# Reading an antibody interface on glycerol-3-phosphate dehydrogenase

Target, glycerol-3-phosphate dehydrogenase from Enterobacterales (possibly one domain): MNQRNASMTVIGAGSYGTALAITLARNGHEVVLWGHDPEHIATLERDRCNAAFLPDVPFPDTLHLESDLATALAASRNILVVVPSHVFGECCARLNR

Starting antibody Fv, heavy and light variable domains: VH: QVQLVQSGAEVKKPGSSVKVSCKASGYTFSGGSIHWVRQAPGQGLEWIGYIILSSGTTEYNQKFKDKATITADESTNTAYMELSSLRSEDTAVYYCARHWAPRRYWGQGTLVTVSS VL: DIQMTQSPSTLSASVGDRVTITCSASSSVYNFHWYQQKPGKAPKLLIYTTSTLQSGVPARFSGSGSGTEFTLTISSLQPDDFATYYCHQVENLRWTFGQGTKVEVK

Predicted complex (target, then binder):
Amino acid sequence: MNQRNASMTVIGAGSYGTALAITLARNGHEVVLWGHDPEHIATLERDRCNAAFLPDVPFPDTLHLESDLATALAASRNILVVVPSHVFGECCARLNR
Amino acid sequence: QVQLVQSGAEVKKPGSSVKVSCKASGYTFSGGSIHWVRQAPGQGLEWIGYIILSSGTTEYNQKFKDKATITADESTNTAYMELSSLRSEDTAVYYCARHWAPRRYWGQGTLVTVSS
Amino acid sequence: DIQMTQSPSTLSASVGDRVTITCSASSSVYNFHWYQQKPGKAPKLLIYTTSTLQSGVPARFSGSGSGTEFTLTISSLQPDDFATYYCHQVENLRWTFGQGTKVEVK
């Protein structure tokens, strides 16, 4: 696949972020979905679905889960933020420290 | 089919430098980071540093900050690591690796031998 | 920087043995992984995110732990399992490896 399938990073593994990441991955993008809670991310990876919000929707193979924010931000040039802006600002401030 | 293919083995004299290449195939350079790892004979794995491919940002293990310089060329999908002022203790296999969860790719390793 | 200490450094075992390798971190670790390495080969990912088996890894391998203490277990050692094992962590793109555990024939 080519430039149309650019890598994308989705910041926020809640219901909206998960749905967006699945949609992008189904459209052929390599997608990194970042969530702030490492245990939640581990659960999502084990289940390969979000059982709480989308139990019957399996994650495509091109959907990747990540709990290390720096790794997720480095993964692509295209970053979609789906958390409240103050949450993202706090996360970024921790990286700079 | 992502592969990281490294340049061939090098034999170098003390005091010289070497530049190891790591060519990525099967993906664009816009995603993720390339890490470099050293393994001296009979020793464990040591992390040297990384480069973020999209921005060129680098960071180094403090141990290697005056030894290694990591660069990348997006046009050729290639990352480089240059080792300067080589000494015999720099004799090791040097790996490049890409970490993009859950996918982890490793180059085949490049043996650098430093001998007088 | 987080430091990772593996125990034991070398382990002699026979086919069929239950093998346990531990890794202790100097502070809490969230992105923890296990690698296997055979002579002359690059490291191979076995387990990522503490307990998730990489595709193609046999079910006799398992990982557990949290915080600062992590364990790799091989329930019944097979001939293909004689290798060196490394724990690995990622924090803010920085990597740390344990010193390695060599599992060799008794």
């Amino acid at each position: 696949m080519n430039q149309r399938n650019a890598s994308m990073t989705v910041i926020g593994a809640g219901s909206y972020g998960t749905a967006l990441a699945i949609t992008l991955a189904r459209n052929g993008h390599e997608v990194v979905l970042w969530g702030h809670d490492p245990e939640h991310i581990a659960t999502l990876e084990r289940d390969r679905c979000n059982a709480a919000f989308l139990p019957d929707v399996p994650f495509p193979d091109t959907l990747h889960l990540e709990s290390d924010l720096a790794t997720a931000l480095a993964a692509s040039r295209n970053i979609l933020v789906v958390v409240p802006s103050h949450v993202f600002g706090e996360c970024c401030a921790r990286l700079n420290r | 089919q992502v592969q990281l293919v490294q340049s061939g083995a090098e034999v170098k004299k003390p005091g010289s430098s070497v530049k190891v290449s790591c060519k990525a195939s099967g993906y664009t350079f816009s995603g993720g980071s390339i890490h470099w790892v050293r393994q001296a004979p009979g020793q464990g794995l040591e992390w040297i540093g990384y480069i973020i491919l999209s921005s060129g940002t680098t960071e180094y293990n403090q141990k290697f900050k005056d030894k290694a310089t990591i660069t990348a060329d997006e046009s050729t999908n290639t990352a480089y690591m240059e080792l300067s002022s080589l000494r015999s203790e720099d004799t090791a296999v040097y790996y490049c690796a890409r970490h993009w969860a859950p996918r982890r790719y490793w180059g085949q390793g490049t043996l650098v031998t430093v001998s007088s | 920087d987080i430091q990772m200490t593996q125990s034991p450094s070398t382990l002699s075992a026979s086919v069929g043995d239950r093998v346990t390798i531990t890794c202790s971190a100097s502070s809490s670790v969230y992105n923890f992984h296990w690698y296997q390495q055979k002579p002359g080969k690059a490291p191979k990912l076995l387990i990522y995110t503490t307990s998730t088996l990489q595709s193609g890894v046999p079910a006799r391998f398992s990982g557990s732990g949290s915080g600062t203490e992590f364990t790799l277990t091989i329930s019944s050692l097979q001939p293909d399992d004689f290798a060196t094992y490394y724990c690995h962590q990622v924090e803010n793109l920085r990597w740390t490896f344990g010193q390695g555990t060599k599992v060799e024939v008794k």

Numbering is sequential along each chain, and residues labelled neither heavy nor light are the target's. All structures, gains, losses and ties here are computed rather than measured.

The heavy chain meets strand residues Val32, His64 and Glu66, helical Ala74 and Ala75, and loop residues Ser7, Glu30 and Arg77. The light chain covers a helix bearing Pro38, Ala42 and Glu45, and the stretch from Ser67 to Thr71. Each mutant is made from, and compared with, the baseline: the best design so far.

## Mutant 1

Heavy Ala101, in CDR-H3, rests against Glu66. Might heavy p.Ala101Glu be expected to bind more poorly?

Yes, poorer binding is expected, and no reliable pose emerges. The new carboxylate probably repels that of Glu66.

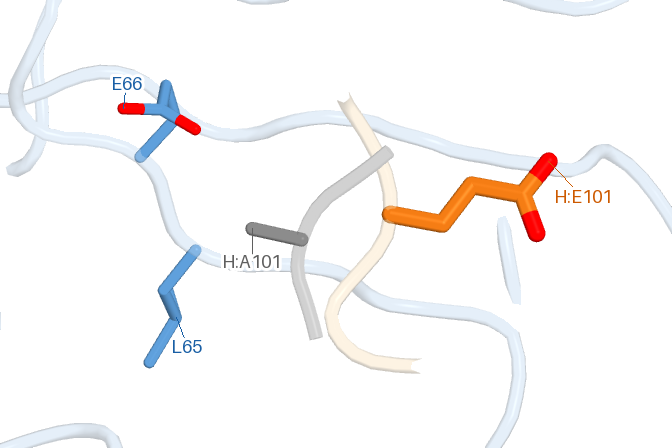
Heavy p.Ala101Glu overlaid on the baseline pose near Leu65 and Glu66, with the old side chain gray, the new orange and target residues blue. The close-ups each come from a single predicted structure, whose polar contacts are dashed; some don't hold up in repeat predictions, and the text doesn't count them.

## Mutant 2

Heavy p.Ala101Arg replaces the same alanine beside Glu66. How is the predicted favourability of binding affected?

It is about the same, so alanine stays. Arginine forms a salt bridge with Glu66 and backbone-mediated hydrogen bonds with His64 and Leu65. The cost of desolvating and ordering this long side chain may cancel their benefit.

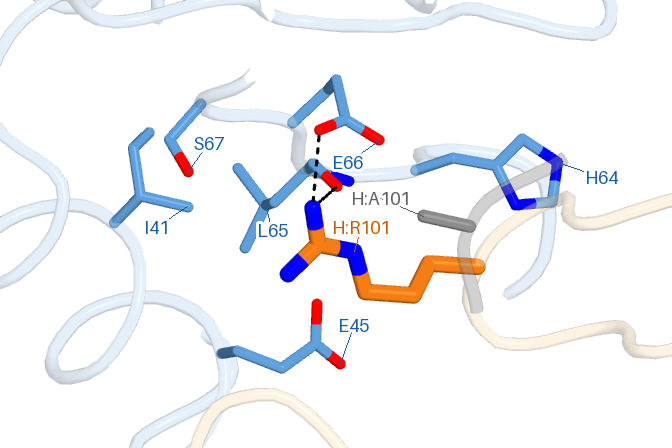
Heavy p.Ala101Arg with His64, Leu65 and Glu66.

## Mutant 3

Heavy Trp100 (CDR-H3) lies against Ser7, Glu30, Val32, His64 and Ala75, while light Thr49 (CDR-L2) touches Ala42. Is heavy p.Trp100Met/light p.Thr49Trp predicted to raise affinity?

No, predicted affinity falls, and the antibody cannot be placed with confidence. Methionine may cover the broad patch less well than a ring, or the new tryptophan may crowd Ala42.

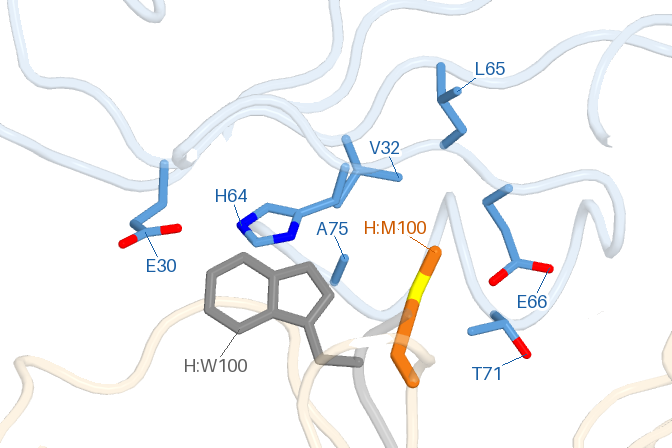
Heavy p.Trp100Met overlaid on the baseline pose among Glu30, Val32, His64 and Ala75.

## Mutant 4

Heavy Ile52 touches Ala74, light Tyr30 touches Pro38 and light Val90 touches Asp68; light Phe32 has no steady contact. Does heavy p.Ile52Leu/light p.Tyr30Asp/light p.Phe32Leu/light p.Val90Leu gain or lose predicted affinity?

It loses predicted affinity, and its pose is uncertain. Aspartate may suit this acidic region poorly, but no substitution can be singled out.

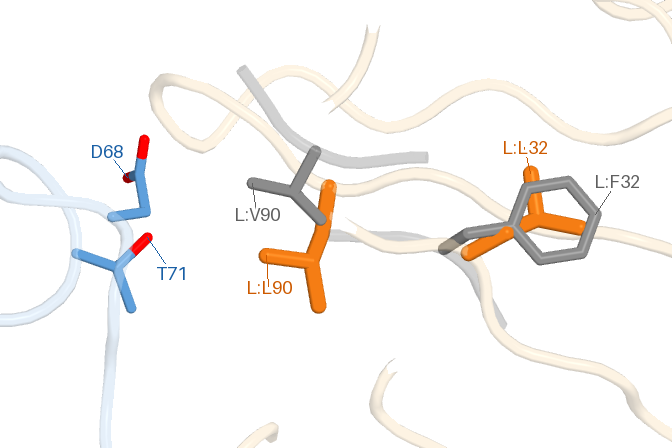
Light p.Val90Leu/p.Phe32Leu with Asp68 and Thr71.

## Mutant 5

Heavy Ser30 grazes Ala75, and heavy Gly32 makes backbone-to-backbone hydrogen bonds with Ala74 and Ala75. Light Tyr48 hydrogen-bonds to Glu45, and light Thr49 touches Ala42. Does heavy p.Ser30Arg/heavy p.Gly32Ile/light p.Tyr48Met/light p.Thr49Arg hurt or help modelled binding?

It hurts, leaving no dependable pose. Isoleucine may obstruct the close backbone approach that glycine allows, and methionine lacks tyrosine's hydroxyl, though neither is tested alone.

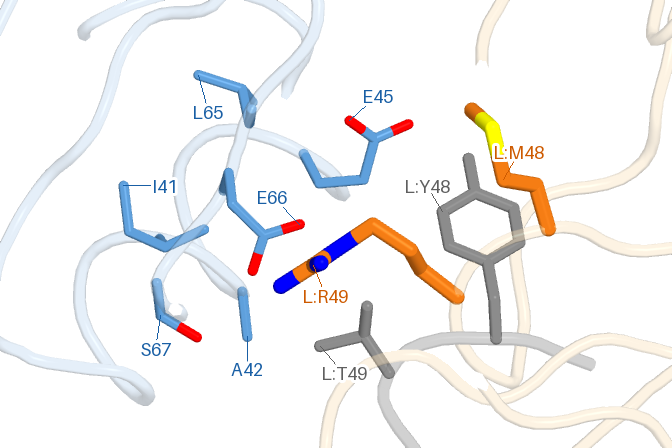
Light p.Thr49Arg/p.Tyr48Met near Ala42 and Glu45.

## Mutant 6

Light Thr52, in CDR-L2, only brushes Glu45. Should light p.Thr52Lys be expected to bind more poorly?

Yes, weaker binding is expected, with no trustworthy pose. The contacts do not explain why, but a nearby acid evidently does not guarantee a benefit from lysine.

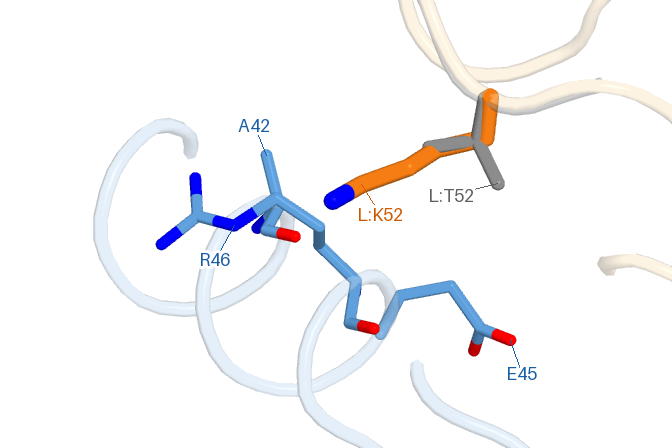
Light p.Thr52Lys overlaid on the baseline pose near Ala42, Glu45 and Arg46.

## Mutant 7

Heavy Arg103 forms a salt bridge with Glu30 and leans on His64. Light Leu93 (CDR-L3) touches Ala70 and Thr71 and has a backbone hydrogen bond with Asp68. What does heavy p.Arg103Gln/light p.Leu93Phe do to the computed favourability of binding?

It goes down, and the pose is unresolved. Glutamine cannot form the salt bridge, and phenylalanine may be too bulky against the helix; either could be responsible.

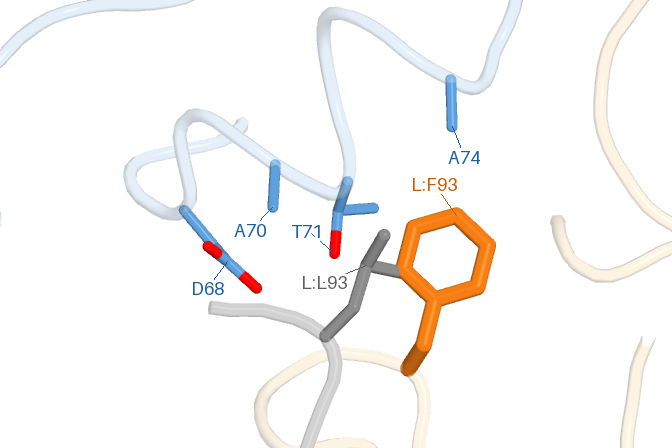
Light p.Leu93Phe with Asp68, Ala70 and Thr71.

## Mutant 8

Light Tyr30 (CDR-L1) sits against Pro38, and light Val90 (CDR-L3) against Asp68. Is light p.Tyr30Leu/p.Val90His predicted to raise affinity?

Yes, predicted affinity improves greatly, and this becomes the baseline. The pose shifts. Light Leu30 keeps the Pro38 contact, while light His90 hydrogen-bonds to Glu66 and packs against Asp68 and Thr71. A compact hydrogen-bond donor plausibly suits this acidic patch better than valine, although the pair shares the credit.

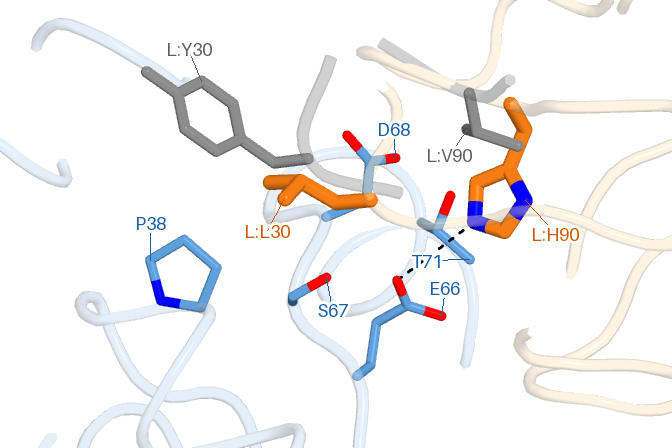
Light p.Val90His/p.Tyr30Leu with Pro38, Glu66, Asp68 and Thr71.

## Mutant 9

Heavy Tyr27 grazes Gln3, and heavy Pro102 touches His64. Light Glu91 brushes Asp68, while light Leu93 contacts Asp68, Ala70 and Thr71. Does heavy p.Tyr27Gln/heavy p.Pro102His/light p.Glu91Arg/light p.Leu93Lys gain or lose predicted affinity?

Its predicted affinity drops sharply, and no convincing pose is found. Removing proline may loosen CDR-H3, and lysine may pack less well than leucine, but the effects cannot be separated.

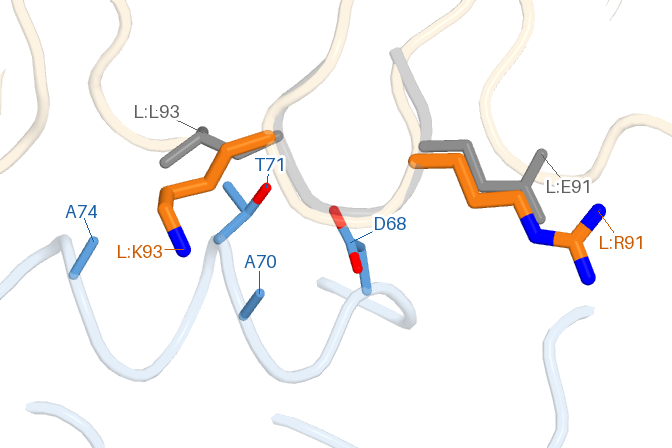
Light p.Leu93Lys/p.Glu91Arg near Asp68, Ala70 and Thr71.

## Mutant 10

Heavy Thr57, in CDR-H2, makes only glancing contact with Arg97. Does heavy p.Thr57Ser hurt or help modelled binding?

It hurts. Serine has no steady target contact, though so small a loss hardly explains the result.

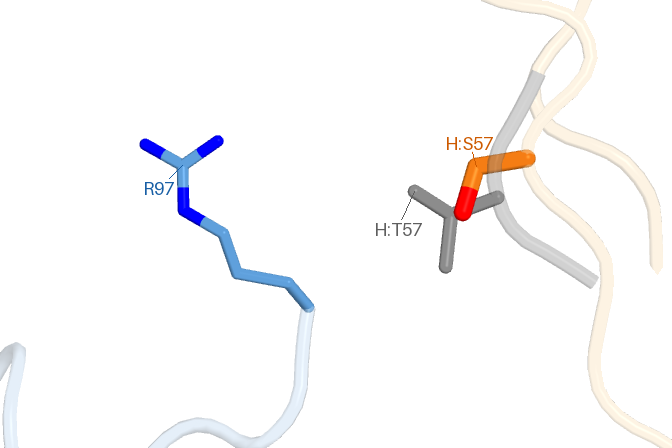
Heavy p.Thr57Ser with Arg97.

## Mutant 11

Heavy Ser54, also in CDR-H2, lies against Arg77. Might heavy p.Ser54Phe be expected to bind more poorly?

No, it is expected to bind better and is carried forward as the baseline. Phenylalanine reaches Ala74 and Ser76 as well as Arg77. Its broad ring probably buries surface at the end of the helix that serine leaves open.

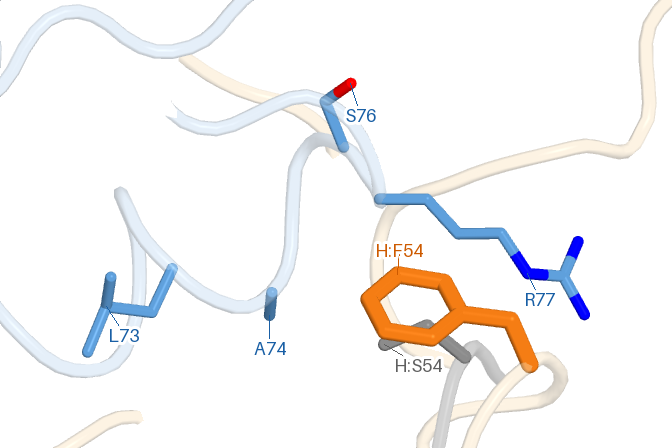
Heavy p.Ser54Phe with Ala74, Ser76 and Arg77.

## Mutant 12

Light Thr52 now has no steady target contact. How does light p.Thr52Val affect the predicted favourability of binding?

It is essentially unaffected, so threonine stays. Valine touches Glu45, light Tyr48 regains its packing and hydrogen bond there, and light Thr49 meets Ala42 again. Valine's threonine-like shape may explain why it is tolerated where lysine is not.

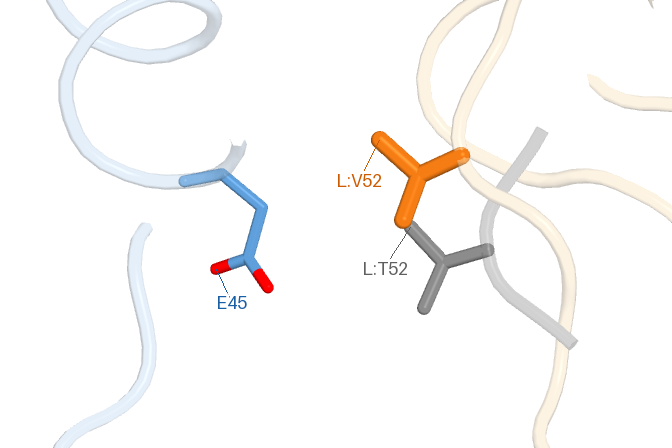
Light p.Thr52Val beside Glu45.

## Mutant 13

Heavy Tyr27 has no steady contact, and heavy Ile52 touches Ala74. Light Glu91 grazes Asp68, while light Leu93 touches Thr71 and has a backbone hydrogen bond with Asp68. Is heavy p.Tyr27His/heavy p.Ile52Leu/light p.Glu91Gly/light p.Leu93Ile predicted to raise affinity?

No, predicted affinity is much lower. The pose shifts, and light Ile93 meets Ala70 and Ala74 without the Asp68 bond. Heavy Gly32 trades its bond with Ala74 for one with Ala75, heavy Glu74 loses a salt bridge with Arg77, and heavy Trp100 loses a hydrogen bond to the Ala75 backbone. These polar losses probably outweigh the new packing.

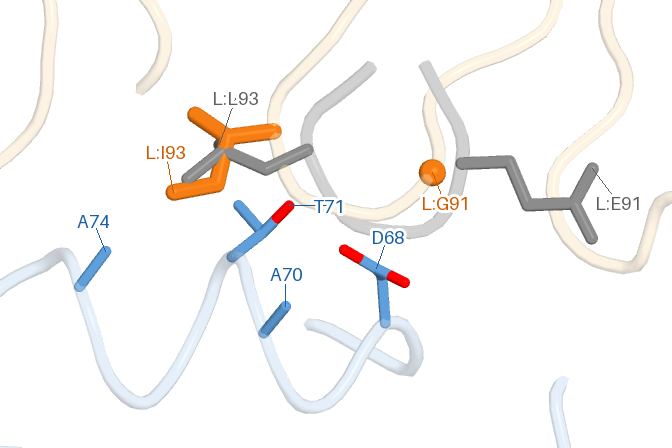
Light p.Leu93Ile/p.Glu91Gly with Asp68, Ala70, Thr71 and Ala74.

## Mutant 14

Heavy Gly31, in CDR-H1, skims Ala74 and Ala75. Does heavy p.Gly31Asp gain or lose predicted affinity?

Neither; the prediction is about the same, and the baseline stands. Aspartate hydrogen-bonds to Ser7, perhaps merely replacing bonds with water.

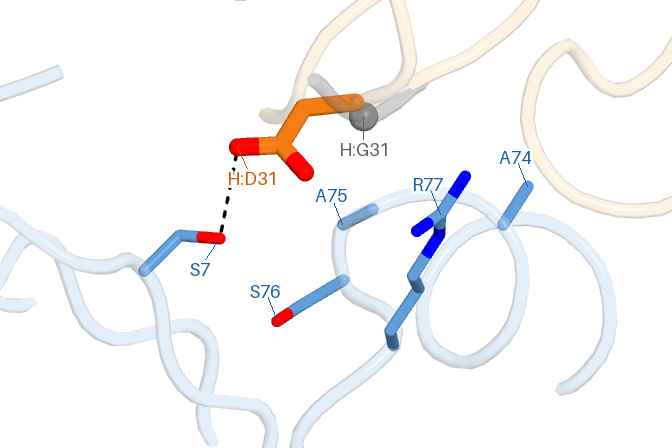
Heavy p.Gly31Asp with Ser7, Ala74 and Ala75.

## Mutant 15

Heavy Gly31 skims Ala74 and Ala75, heavy His99 touches Thr71, and light Leu30 touches Pro38. Heavy Trp100 covers Glu30, Val32, His64 and Ala75, hydrogen-bonding to the Ala75 backbone. Does heavy p.Gly31Asp/heavy p.His99Gln/heavy p.Trp100Tyr/light p.Leu30Asn hurt or help modelled binding?

It helps, and all four enter the baseline. Heavy Tyr100 covers the same patch without the hydrogen bond, heavy Asp31 bonds to Ser7, heavy Gln99 only brushes Thr71, and light Asn30 still meets Pro38. Heavy Gly32 adds a backbone bond with Ala75, heavy Ala101 reaches Val32, and heavy Arg103 packs against His64 while giving up its Glu30 salt bridge.

The smaller ring may let the loops settle closer. Heavy p.Gly31Asp is neutral alone, so the gain probably needs at least one of the other three.

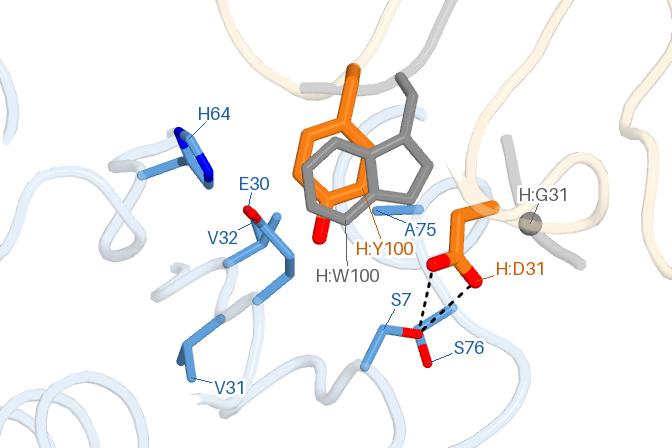
Heavy p.Trp100Tyr/p.Gly31Asp with Ser7, Glu30, Val32, His64 and Ala75.

## Mutant 16

Heavy Asp31 bonds to Ser7, heavy Phe54 covers Ala74, Ser76 and Arg77, and heavy Gln99 brushes Thr71. Light His90 bonds to Glu66 and touches Asp68 and Thr71. Might heavy p.Asp31Glu/heavy p.Phe54Leu/heavy p.Gln99Glu/light p.His90Arg be expected to bind more poorly?

Yes, far poorer binding is expected, even though light Arg90 forms salt bridges with Glu66 and Asp68 and heavy Glu31 keeps the Ser7 bond. Heavy Leu54 misses Ala74, heavy Gly32 loses its Ala75 bond, and light Thr49 leaves Ala42. Poorer fit, or the added charge of heavy Glu99, may outweigh the new ion pairs.

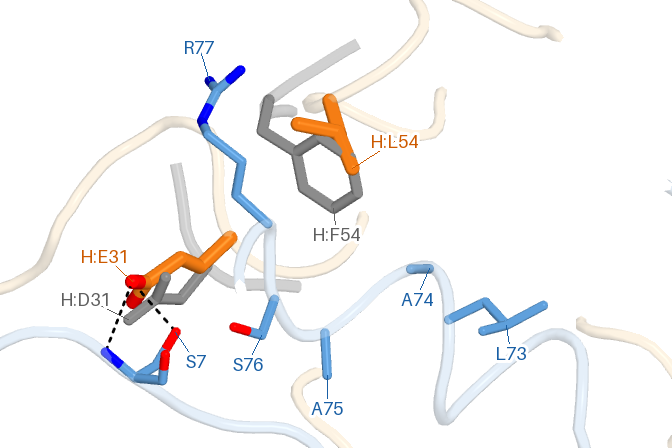
Heavy p.Phe54Leu/p.Asp31Glu with Ser7, Ala74, Ser76 and Arg77.

## What the target wants from a binder

Mutant 15 is the best overall, with a confidently modelled interface and far better predicted binding than the start. It carries heavy p.Gly31Asp/p.Ser54Phe/p.His99Gln/p.Trp100Tyr and light p.Tyr30Asn/p.Val90His.

Its sequence: VH: QVQLVQSGAEVKKPGSSVKVSCKASGYTFSDGSIHWVRQAPGQGLEWIGYIILFSGTTEYNQKFKDKATITADESTNTAYMELSSLRSEDTAVYYCARQYAPRRYWGQGTLVTVSS VL: DIQMTQSPSTLSASVGDRVTITCSASSSVNNFHWYQQKPGKAPKLLIYTTSTLQSGVPARFSGSGSGTEFTLTISSLQPDDFATYYCHQHENLRWTFGQGTKVEVK

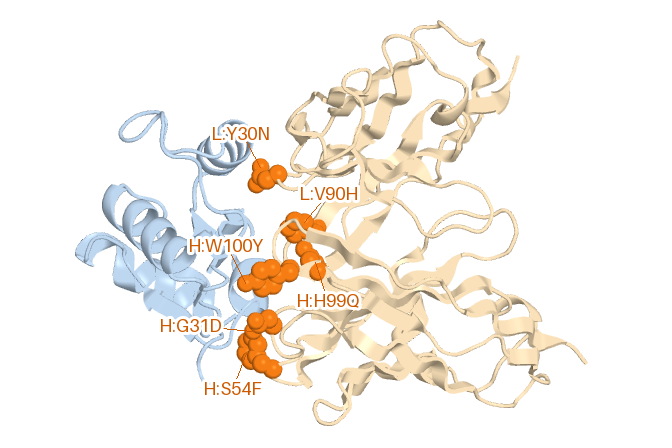
The final complex, with the target pale blue, the binder pale orange and side chains that differ from the start as orange spheres.

On the heavy chain, the predictions favor aromatic rings at 54, over Ala74, Ser76 and Arg77, and at 100, over Glu30, Val32, His64 and Ala75. The best design also keeps heavy Gly32 for backbone bonding, heavy Ile52 against Ala74 and heavy Arg103 beside His64.

On the light chain, they favor histidine at 90, donating a hydrogen bond to Glu66, with Leu93 against Ala70 and Thr71 and CDR-L3 backbone bonds to Asp68. Light Tyr48 and Thr49 hold Glu45 and Ala42, while light position 30 meets Pro38 without needing a ring. Apart from heavy Phe54, these preferences rest on combined substitutions or retained contacts.

The predictions argue against glutamate at heavy 101, lysine at light 52 and serine at heavy 57. They also caution against choosing side chains by charge alone: close fit and intact backbone hydrogen bonds appear to matter more than extra salt bridges.